# Side-chain chemistry at an antibody interface with AF_0282

The target is the UPF0212 protein AF_0282 from Archaeoglobus fulgidus. Its site consists mainly of β-strands, where acidic and hydrophobic side chains lie close together, with smaller contributions from helix and loop residues.

Target sequence: MPDYLVVLQAAWIVRKARSVEDAMNIAVAEAGKKLNPDLDFVKIDVGDTACPKCNSPLKAVFMVAGVALVGLIFEMKVFNAKSPEHAAKIAKYEIGKRMPRIPLEVIEVAEIE

The binder is an antibody Fv, whose heavy chain (HC) and light chain (LC) are each numbered sequentially. Residues without a chain label belong to the target.

Starting design: VH: EVQLVQSGAEVKKPGASVKVSCKASGYTDSNGASHWVRQAPGQGLEWIGYIYPKNGIKTYRRKFQGRVTMTADTSTSTVYMELSSLRSEDTAVYYCARSYYPSRPLAYWGQGTLVTVSS VL: DVQVTQSPSSLSASVGDRVTITCRSSQSLVNYNGRNGLSWYLHKPGKAPQLLIYELSNRSSGVPDRFSGSGSGTDFTLTISSLQPEDFATYYCQQYKGYPRTFGQGTKVEIK

The two are predicted to dock like this:
């Protein structure tokens, strides 16, 4: 049975952020605390978006009045799954039970050789 | 605008190896998935495999397993495909293509690299 | 492996004609998200392939409205509503639900 990479995204709210960089660091740290120690192998990143004026890549962070919305990406390897659908359900369940108030969307499932 | 620039054409003898490079420039994630696709003369398109440097994962089509190696240098936004034990049947144009994740459509393509294998 | 088979292998048509190309897969291409992992590419000699359609029916950026994709599950169609001189090319479907990714054999569209 193959292994899979499952990628999920979430919208993460950070209050009292001092800067865009601070908001990103806080979001990653807060998500990491919810996943540790059981899911410490899950990679956590801030997603990318395109600048509306120049189309250059930007981190998926929007900040107003010290409150930031951060687009987080979770990348989880799922071993010996029955199918891509099964791998997606496993990842969504395992991450989701550690952050039950945060909606998660599976955006990628890739078979690993 | 994303551009993928591949190394130049190569002529090889049977049994040799070839290493084709593909450098990305412009707006792109340097850690995105890179796929390789070839077209032999008079043939259709054939997918070879991908490398996704962000997670260090890769998948090769079975017929190339053991002969193909894909590597990446994320500091230069360059990926490489090496094909060993070349045969005349490996004569083809080799394309690199990029997607943000491995299981996505191939929106960005390199110009192609002709590899000719002849005695 | 998931097989995809195109028909016809070639066709001739005049500018302004409606052209249809079909692609049939050996398995359902419906993915974990309910979308179809089926794309269409245009390939001209000496040029890189160009993505036309992804997820069955979505046009890639910059692709003219005359190109459309349709179908379900295992049977898919690319339609060119009014063929233009620049549309003579070989067209490929590709499935990307499973690995290896596989292309159809290609359909060469020649303008009379």
């Amino acid at each position: 049975m193959p292994d899979y990479l499952v990628v999920l995204q979430a919208a993460w709210i950070v209050r009292k952020a001092r800067s865009v960089e601070d908001a990103m660091n806080i979001a990653v740290a807060e998500a990491g605390k919810k996943l540790n120690p059981d899911l410490d192998f899950v990679k956590i990143d801030v997603g990318d978006t395109a600048c509306p004026k120049c189309n250059s890549p930007l981190k998926a962070v929007f900040m107003v009045a010290g409150v930031a919305l951060v687009g987080l990406i979770f990348e989880m390897k799922v071993f010996n799954a029955k199918s891509p659908e099964h791998a997606a359900k496993i990842a969504k369940y395992e991450i989701g039970k550690r952050m039950p108030r945060i909606p998660l969307e599976v955006i990628e499932v890739a078979e690993i050789e | 605008e994303v551009q993928l620039v591949q190394s130049g054409a190569e002529v090889k003898k049977p049994g040799a190896s070839v290493k084709v490079s593909c450098k990305a420039s412009g707006y792109t994630d340097s850690n995105g998935a890179s796929h390789w696709v070839r077209q032999a003369p008079g043939q259709g398109l054939e997918w070879i495999g991908y490398i996704y440097p962000k997670n260090g994962i890769k998948t090769y089509r079975r017929k190339f397993q053991g002969r193909v190696t894909m590597t990446a240098d994320t500091s230069t936004s360059t990926v490489y495909m090496e094909l060993s034990s070349l045969r005349s049947e490996d004569t083809a144009v080799y394309y690199c293509a990029r997607s943000y994740y491995p299981s996505r459509p191939l929106a960005y393509w390199g110009q192609g690299t002709l590899v000719t294998v002849s005695s | 492996d998931v097989q995809v088979t195109q028909s016809p292998s070639s066709l001739s048509a005049s500018v302004g004609d409606r052209v249809t190309i079909t692609c049939r897969s050996s398995q359902s291409l419906v993915n974990y998200n309910g979308r179809n992992g089926l794309s269409w590419y245009l390939h001209k000699p000496g040029k890189a392939p160009q993505l036309l359609i992804y997820e069955l029916s979505n046009r890639s950026s910059g692709v003219p409205d005359r190109f459309s994709g349709s179908g379900s599950g295992t049977d898919f169609t690319l339609t060119i509503s009014s063929l233009q001189p620049e549309d003579f090319a070989t067209y490929y479907c590709q499935q990307y639900k499973g690995y290896p990714r596989t292309f159809g054999q290609g359909t060469k569209v020649e303008i009379k």

All structures and outcomes here come from computation, and none has been measured experimentally. Each step mutates the best design so far, the incumbent, and is compared with it.

## The CDR1 loops and the hydrophobic contacts

Step 1 changes HC S to T at position 30 and HC N to R at position 31, in CDR-H1. Neither original residue holds a steady contact with the target. In the prediction, the pair renders the binder slightly stickier, and both mutations are kept. HC R31 forms a salt bridge with D45, while HC T30 stays unengaged. The charge pairing plausibly explains the gain, although the mutations are not tested separately.

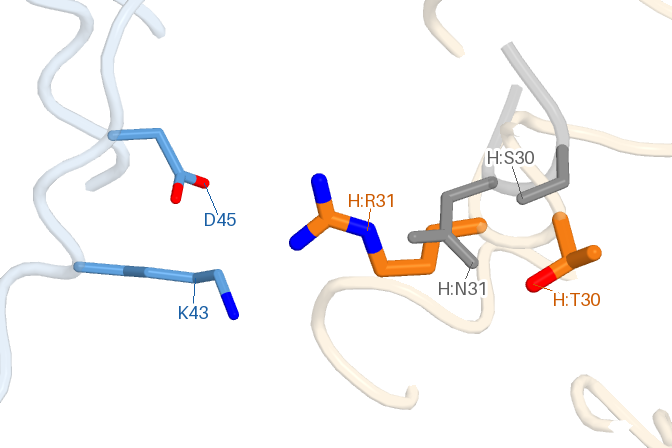
HC S to T at position 30 and N to R at position 31, with old side chains gray, new ones orange, and target K43 and D45 blue. Dashes in these pictures mark polar contacts in a single prediction; some don't hold up in repeat predictions, and the text doesn't count them.

Step 2 changes HC I to T at position 57 and HC Y to I at position 101. The CDR-H2 isoleucine rests against L5 and I112, and the CDR-H3 tyrosine against V7, I107 and E108. Predicted binding is greatly reduced, and the incumbent stands. The variant cannot be placed reliably on the target. Both replacements are smaller and may leave hydrophobic strand residues poorly covered.

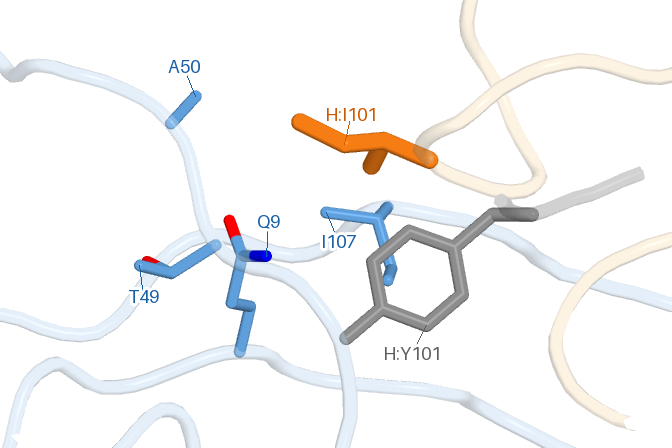
HC Y to I at position 101, with the binders superimposed near target Q9, T49, A50 and I107.

Step 3 changes LC V to K at position 30, where CDR-L1 grazes E85. The binder is predicted to be about as potent as before, so the mutation is not adopted. Lysine also only brushes E85, forming no salt bridge. Elsewhere, HC R31 loses D45, HC Y52 loses its hydrogen bond to E75, and LC Y99 leaves A110, which suggests that these contacts are not decisive.

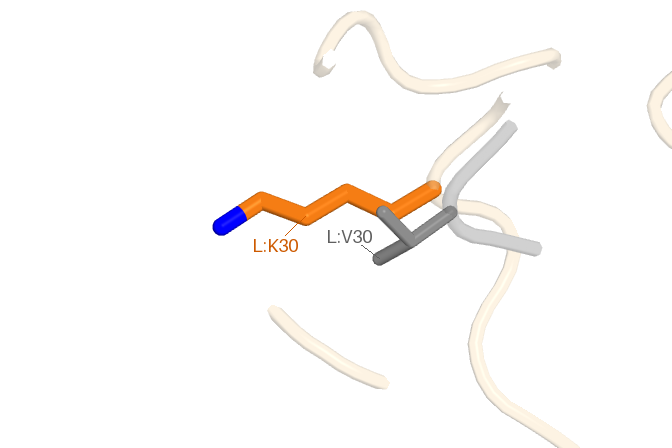
LC V to K at position 30, with no target residue near enough to show.

Step 4 changes HC N to Y at position 55 and HC I to M at position 57. The asparagine touches L5 and bonds through its backbone to K77, while the isoleucine contacts L5 and I112. The modelled binder now engages the target far less readily, and the pair is dropped. No dependable binding arrangement emerges. Altered packing around L5 is a possible cause, but either mutation could be responsible.

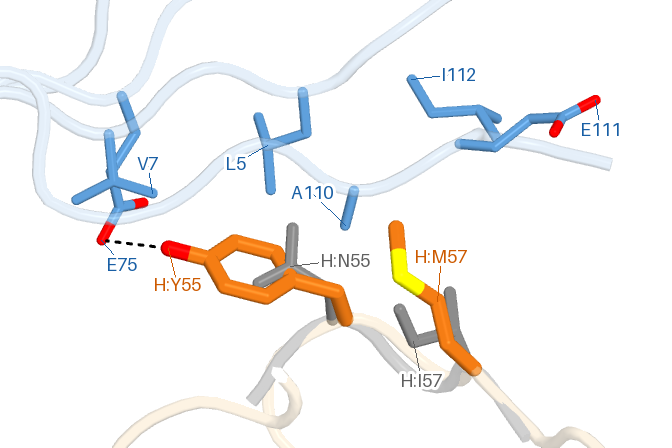
HC N to Y at position 55 and I to M at position 57, superimposed near target L5, V7, E75 and I112.

## CDR-H3 and the C-terminal strand

Step 5 makes three HC mutations: Y to V at position 50, Y to N at position 100, and S to N at position 103. The original residues hydrogen-bond, respectively, to the E111 backbone, to D48, and to E108 and the V109 backbone. Our model suggests that the combination severely hinders recognition, and it is discarded. The binder's position becomes uncertain, perhaps because several polar anchors are disturbed together.

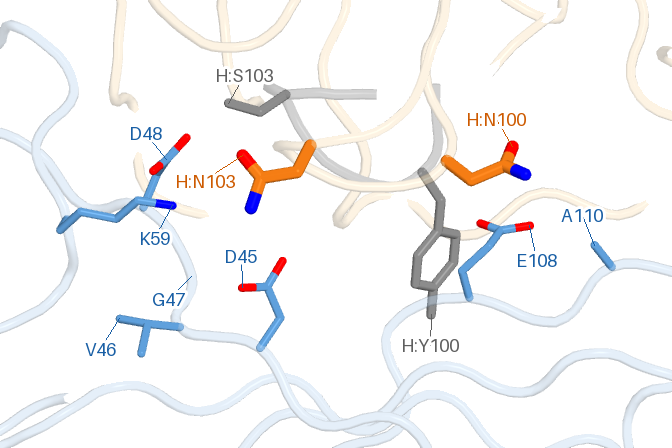
HC Y to N at position 100 and S to N at position 103, superimposed near target D45, D48, E108 and A110.

Step 6 changes only HC S to P at position 103. This serine bonds to E108 through both backbone and side chain, and also reaches the V109 backbone. The computed binder is much less sticky, so serine stays. No trustworthy complex results. Proline lacks both the hydroxyl and the backbone NH, and it constrains the loop, any of which could disrupt pairing with the strand.

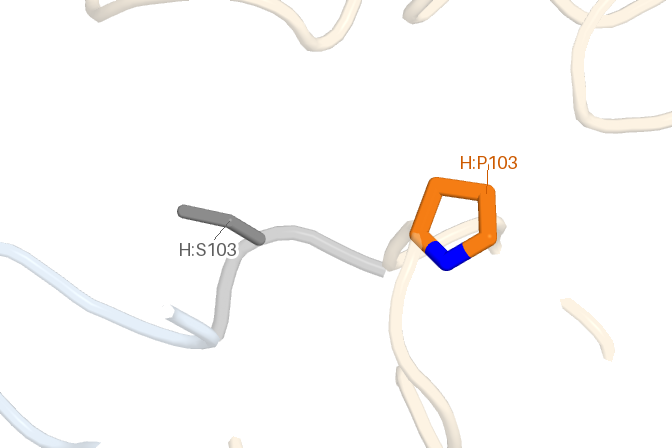
HC S to P at position 103, with the binders superimposed and no target residue drawn.

Step 7 changes HC R to V at position 104, whose arginine forms a salt bridge with E108 and a hydrogen bond to the I107 backbone. Expected binding after this mutation is sharply reduced, and the incumbent is retained. The model finds no convincing placement. A short, nonpolar valine can reproduce neither side-chain interaction, so the arginine probably serves as an anchor.

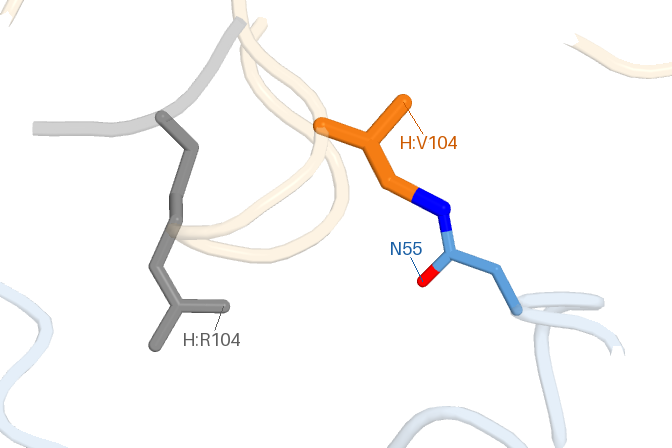
HC R to V at position 104, with the binders superimposed near target N55.

## CDR-H2 and CDR-L3

Step 8 changes HC K to R at position 54, HC N to W at position 55, and LC G to K at position 98. The original lysine lies against K43 and pairs with D45 and E75, the asparagine contacts L5 and K77, and the glycine has no stable partner. These mutations render the binder more potent in the prediction, and all are carried forward.

HC W55 spreads over L5, K43, E75, M76 and K77, and hydrogen-bonds to E75. HC R54 keeps the E75 salt bridge and bonds through its backbone to K43, while LC K98 makes no lasting contact. LC Y32 gains P84, although HC Y50 and HC T59 lose their bonds to the E111 backbone and LC Y99 leaves A110. Tryptophan is a likely contributor, since its broad ring can cover nonpolar surface while donating a hydrogen bond, but its effect is not isolated.

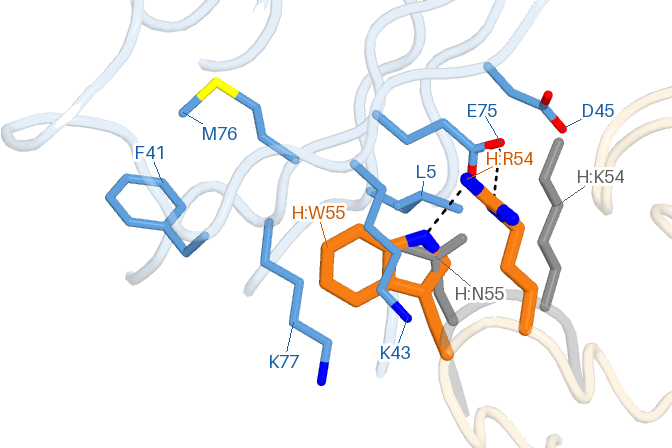
HC K to R at position 54 and N to W at position 55, beside target L5, K43, D45, E75, M76 and K77.

Step 9 changes LC P to R at position 100, a CDR-L3 position with no steady target contact. The binder is now predicted to bind more readily and becomes the incumbent. The arginine is likewise unengaged, but LC K98 gains a salt bridge with E111 and HC I57 reaches K77, while HC S103 loses its bond to the V109 backbone. The benefit appears indirect: removing proline may let the loop resettle, and added positive charge may suit the acidic site.

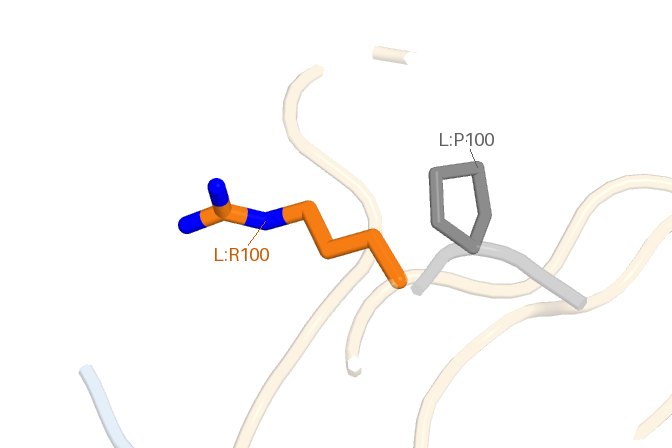
LC P to R at position 100, with no target residue close enough to draw.

## The CDR-H2 tip and surrounding loops

Step 10 changes HC W to K at position 55 and LC Y to F at position 32. The tryptophan covers the patch around L5 and E75, and the tyrosine lies against P84, E85, V106 and V109. Our model suggests that the pair greatly hinders recognition, and neither is kept. With no reliable complex to inspect, the lost indole ring and the lost tyrosine hydroxyl both remain possible causes.

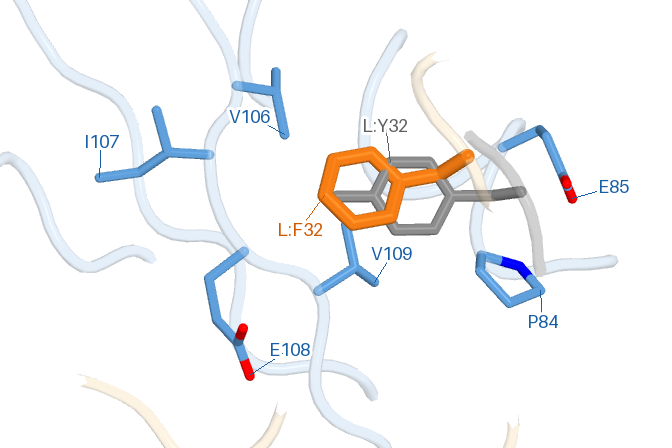
LC Y to F at position 32, beside target P84, E85 and V106 through V109.

Step 11 changes HC W to S at position 55, on that same patch, and LC N to Y at position 31, which has no regular partner. The modelled binder is less sticky, and the incumbent remains. Serine touches L5 and hydrogen-bonds to E75 and, through its backbone, K77, while LC Y31 stays unengaged. New HC contacts appear at S56 and P57, but HC R54, HC I57 and HC P102 lose packing against K43, K77 and L5, respectively. Hydrogen bonds apparently do not replace the ring's broad coverage.

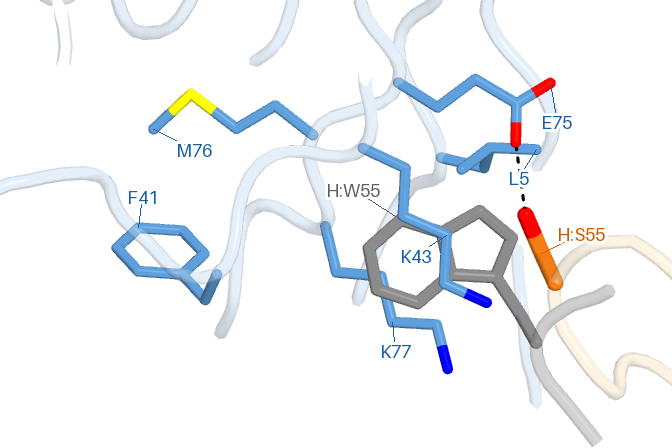
HC W to S at position 55, beside target L5, F41, K43, E75, M76 and K77.

Step 12 makes three HC mutations: T to I at position 28, W to N at position 55, and Y to N at position 100. The threonine has no steady contact, the tryptophan covers the L5 patch, and the tyrosine bonds to D48. Predicted binding is reduced, and the variant is set aside. HC N55 bonds to E75 and touches K77, while HC I28 and HC N100 hold no stable contacts. Reduced packing and the missing D48 bond may both contribute.

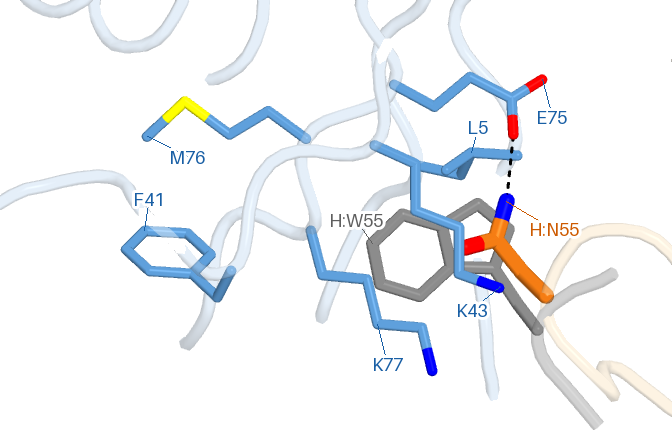
HC W to N at position 55, beside target L5, F41, K43, E75, M76 and K77.

Step 13 changes HC W to Y at position 55, HC R to W at position 104, and LC Y to V at position 32. The original residues engage, respectively, the L5 patch, I107 and E108, and the surface around P84 and V106. The mutations render the binder far less potent in the model and are rejected. The antibody sits differently: HC Y55 contacts L5, V7 and E75, LC V32 meets A88, V106 and K92, and HC W104 has no steady partner. Losing the arginine could suffice, as step 7 suggests, though the other changes may add to the damage.

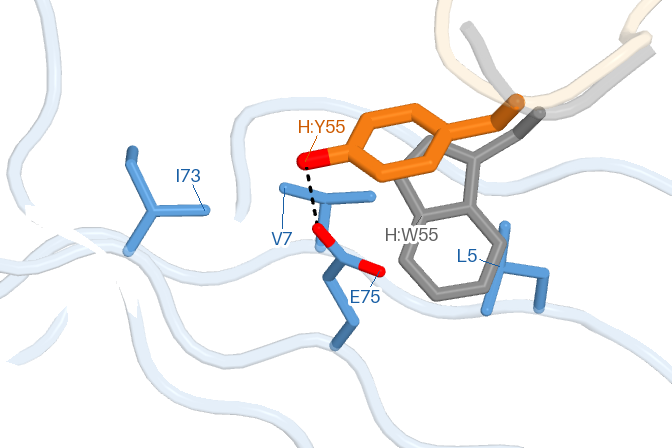
HC W to Y at position 55, with the binders superimposed near target L5, V7, I73 and E75.

Step 14 changes HC R to D at position 54, HC R to V at position 104, and LC Y to E at position 99. In the incumbent, HC R54 touches K43 and pairs with D45 and E75, HC R104 holds I107 and E108, and LC Y99 rests on E111 and E113. The binder is expected to bind far less readily, and the incumbent stands. No credible arrangement is found. The new carboxylates probably repel the acidic surface, but the valine mutation is already damaging alone.

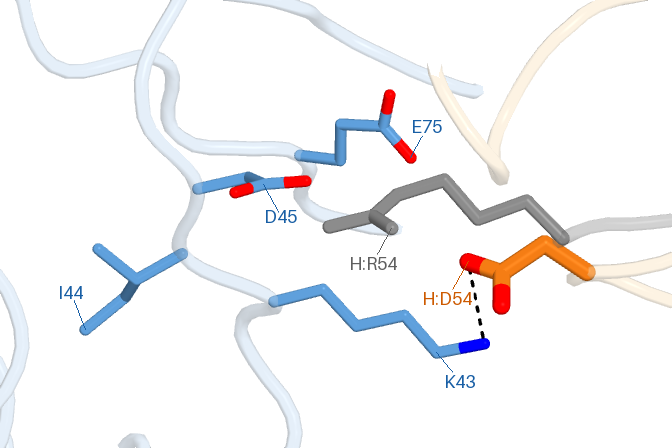
HC R to D at position 54, beside target K43, I44, D45 and E75.

## The interface as a whole

The best design is the product of step 9, and its predicted binding is far better than that of the starting design. It carries HC T30, R31, R54 and W55 together with LC K98 and R100, and its interface is modelled with confidence.

Final design: VH: EVQLVQSGAEVKKPGASVKVSCKASGYTDTRGASHWVRQAPGQGLEWIGYIYPRWGIKTYRRKFQGRVTMTADTSTSTVYMELSSLRSEDTAVYYCARSYYPSRPLAYWGQGTLVTVSS VL: DVQVTQSPSSLSASVGDRVTITCRSSQSLVNYNGRNGLSWYLHKPGKAPQLLIYELSNRSSGVPDRFSGSGSGTDFTLTISSLQPEDFATYYCQQYKKYRRTFGQGTKVEIK

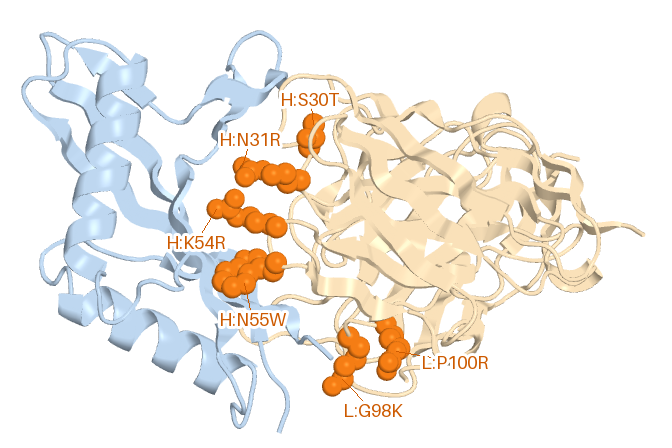
The final complex, with the target pale blue, the binder pale orange, and side chains that differ from the start as orange spheres.

The predictions favor a binder that meets the site's acidic residues with positive charge and covers the hydrophobic surface between them. The clearest evidence supports a small hydrogen-bonding serine at HC 103 and arginine at HC 104, both engaging E108. Arginine is also preferred to proline at LC 100, apparently indirectly.

Combined mutations support, less directly, a broad tryptophan at HC 55 and basic residues at HC 31, HC 54 and LC 98, facing D45, E75 and E111. They also favor retaining hydrophobic isoleucine at HC 57 and tyrosines at HC 100, HC 101, LC 32 and LC 99. The predictions argue against proline at HC 103, hydrophobic replacements at HC 104, smaller side chains at HC 55 and, more tentatively, acidic residues opposite the target's carboxylates.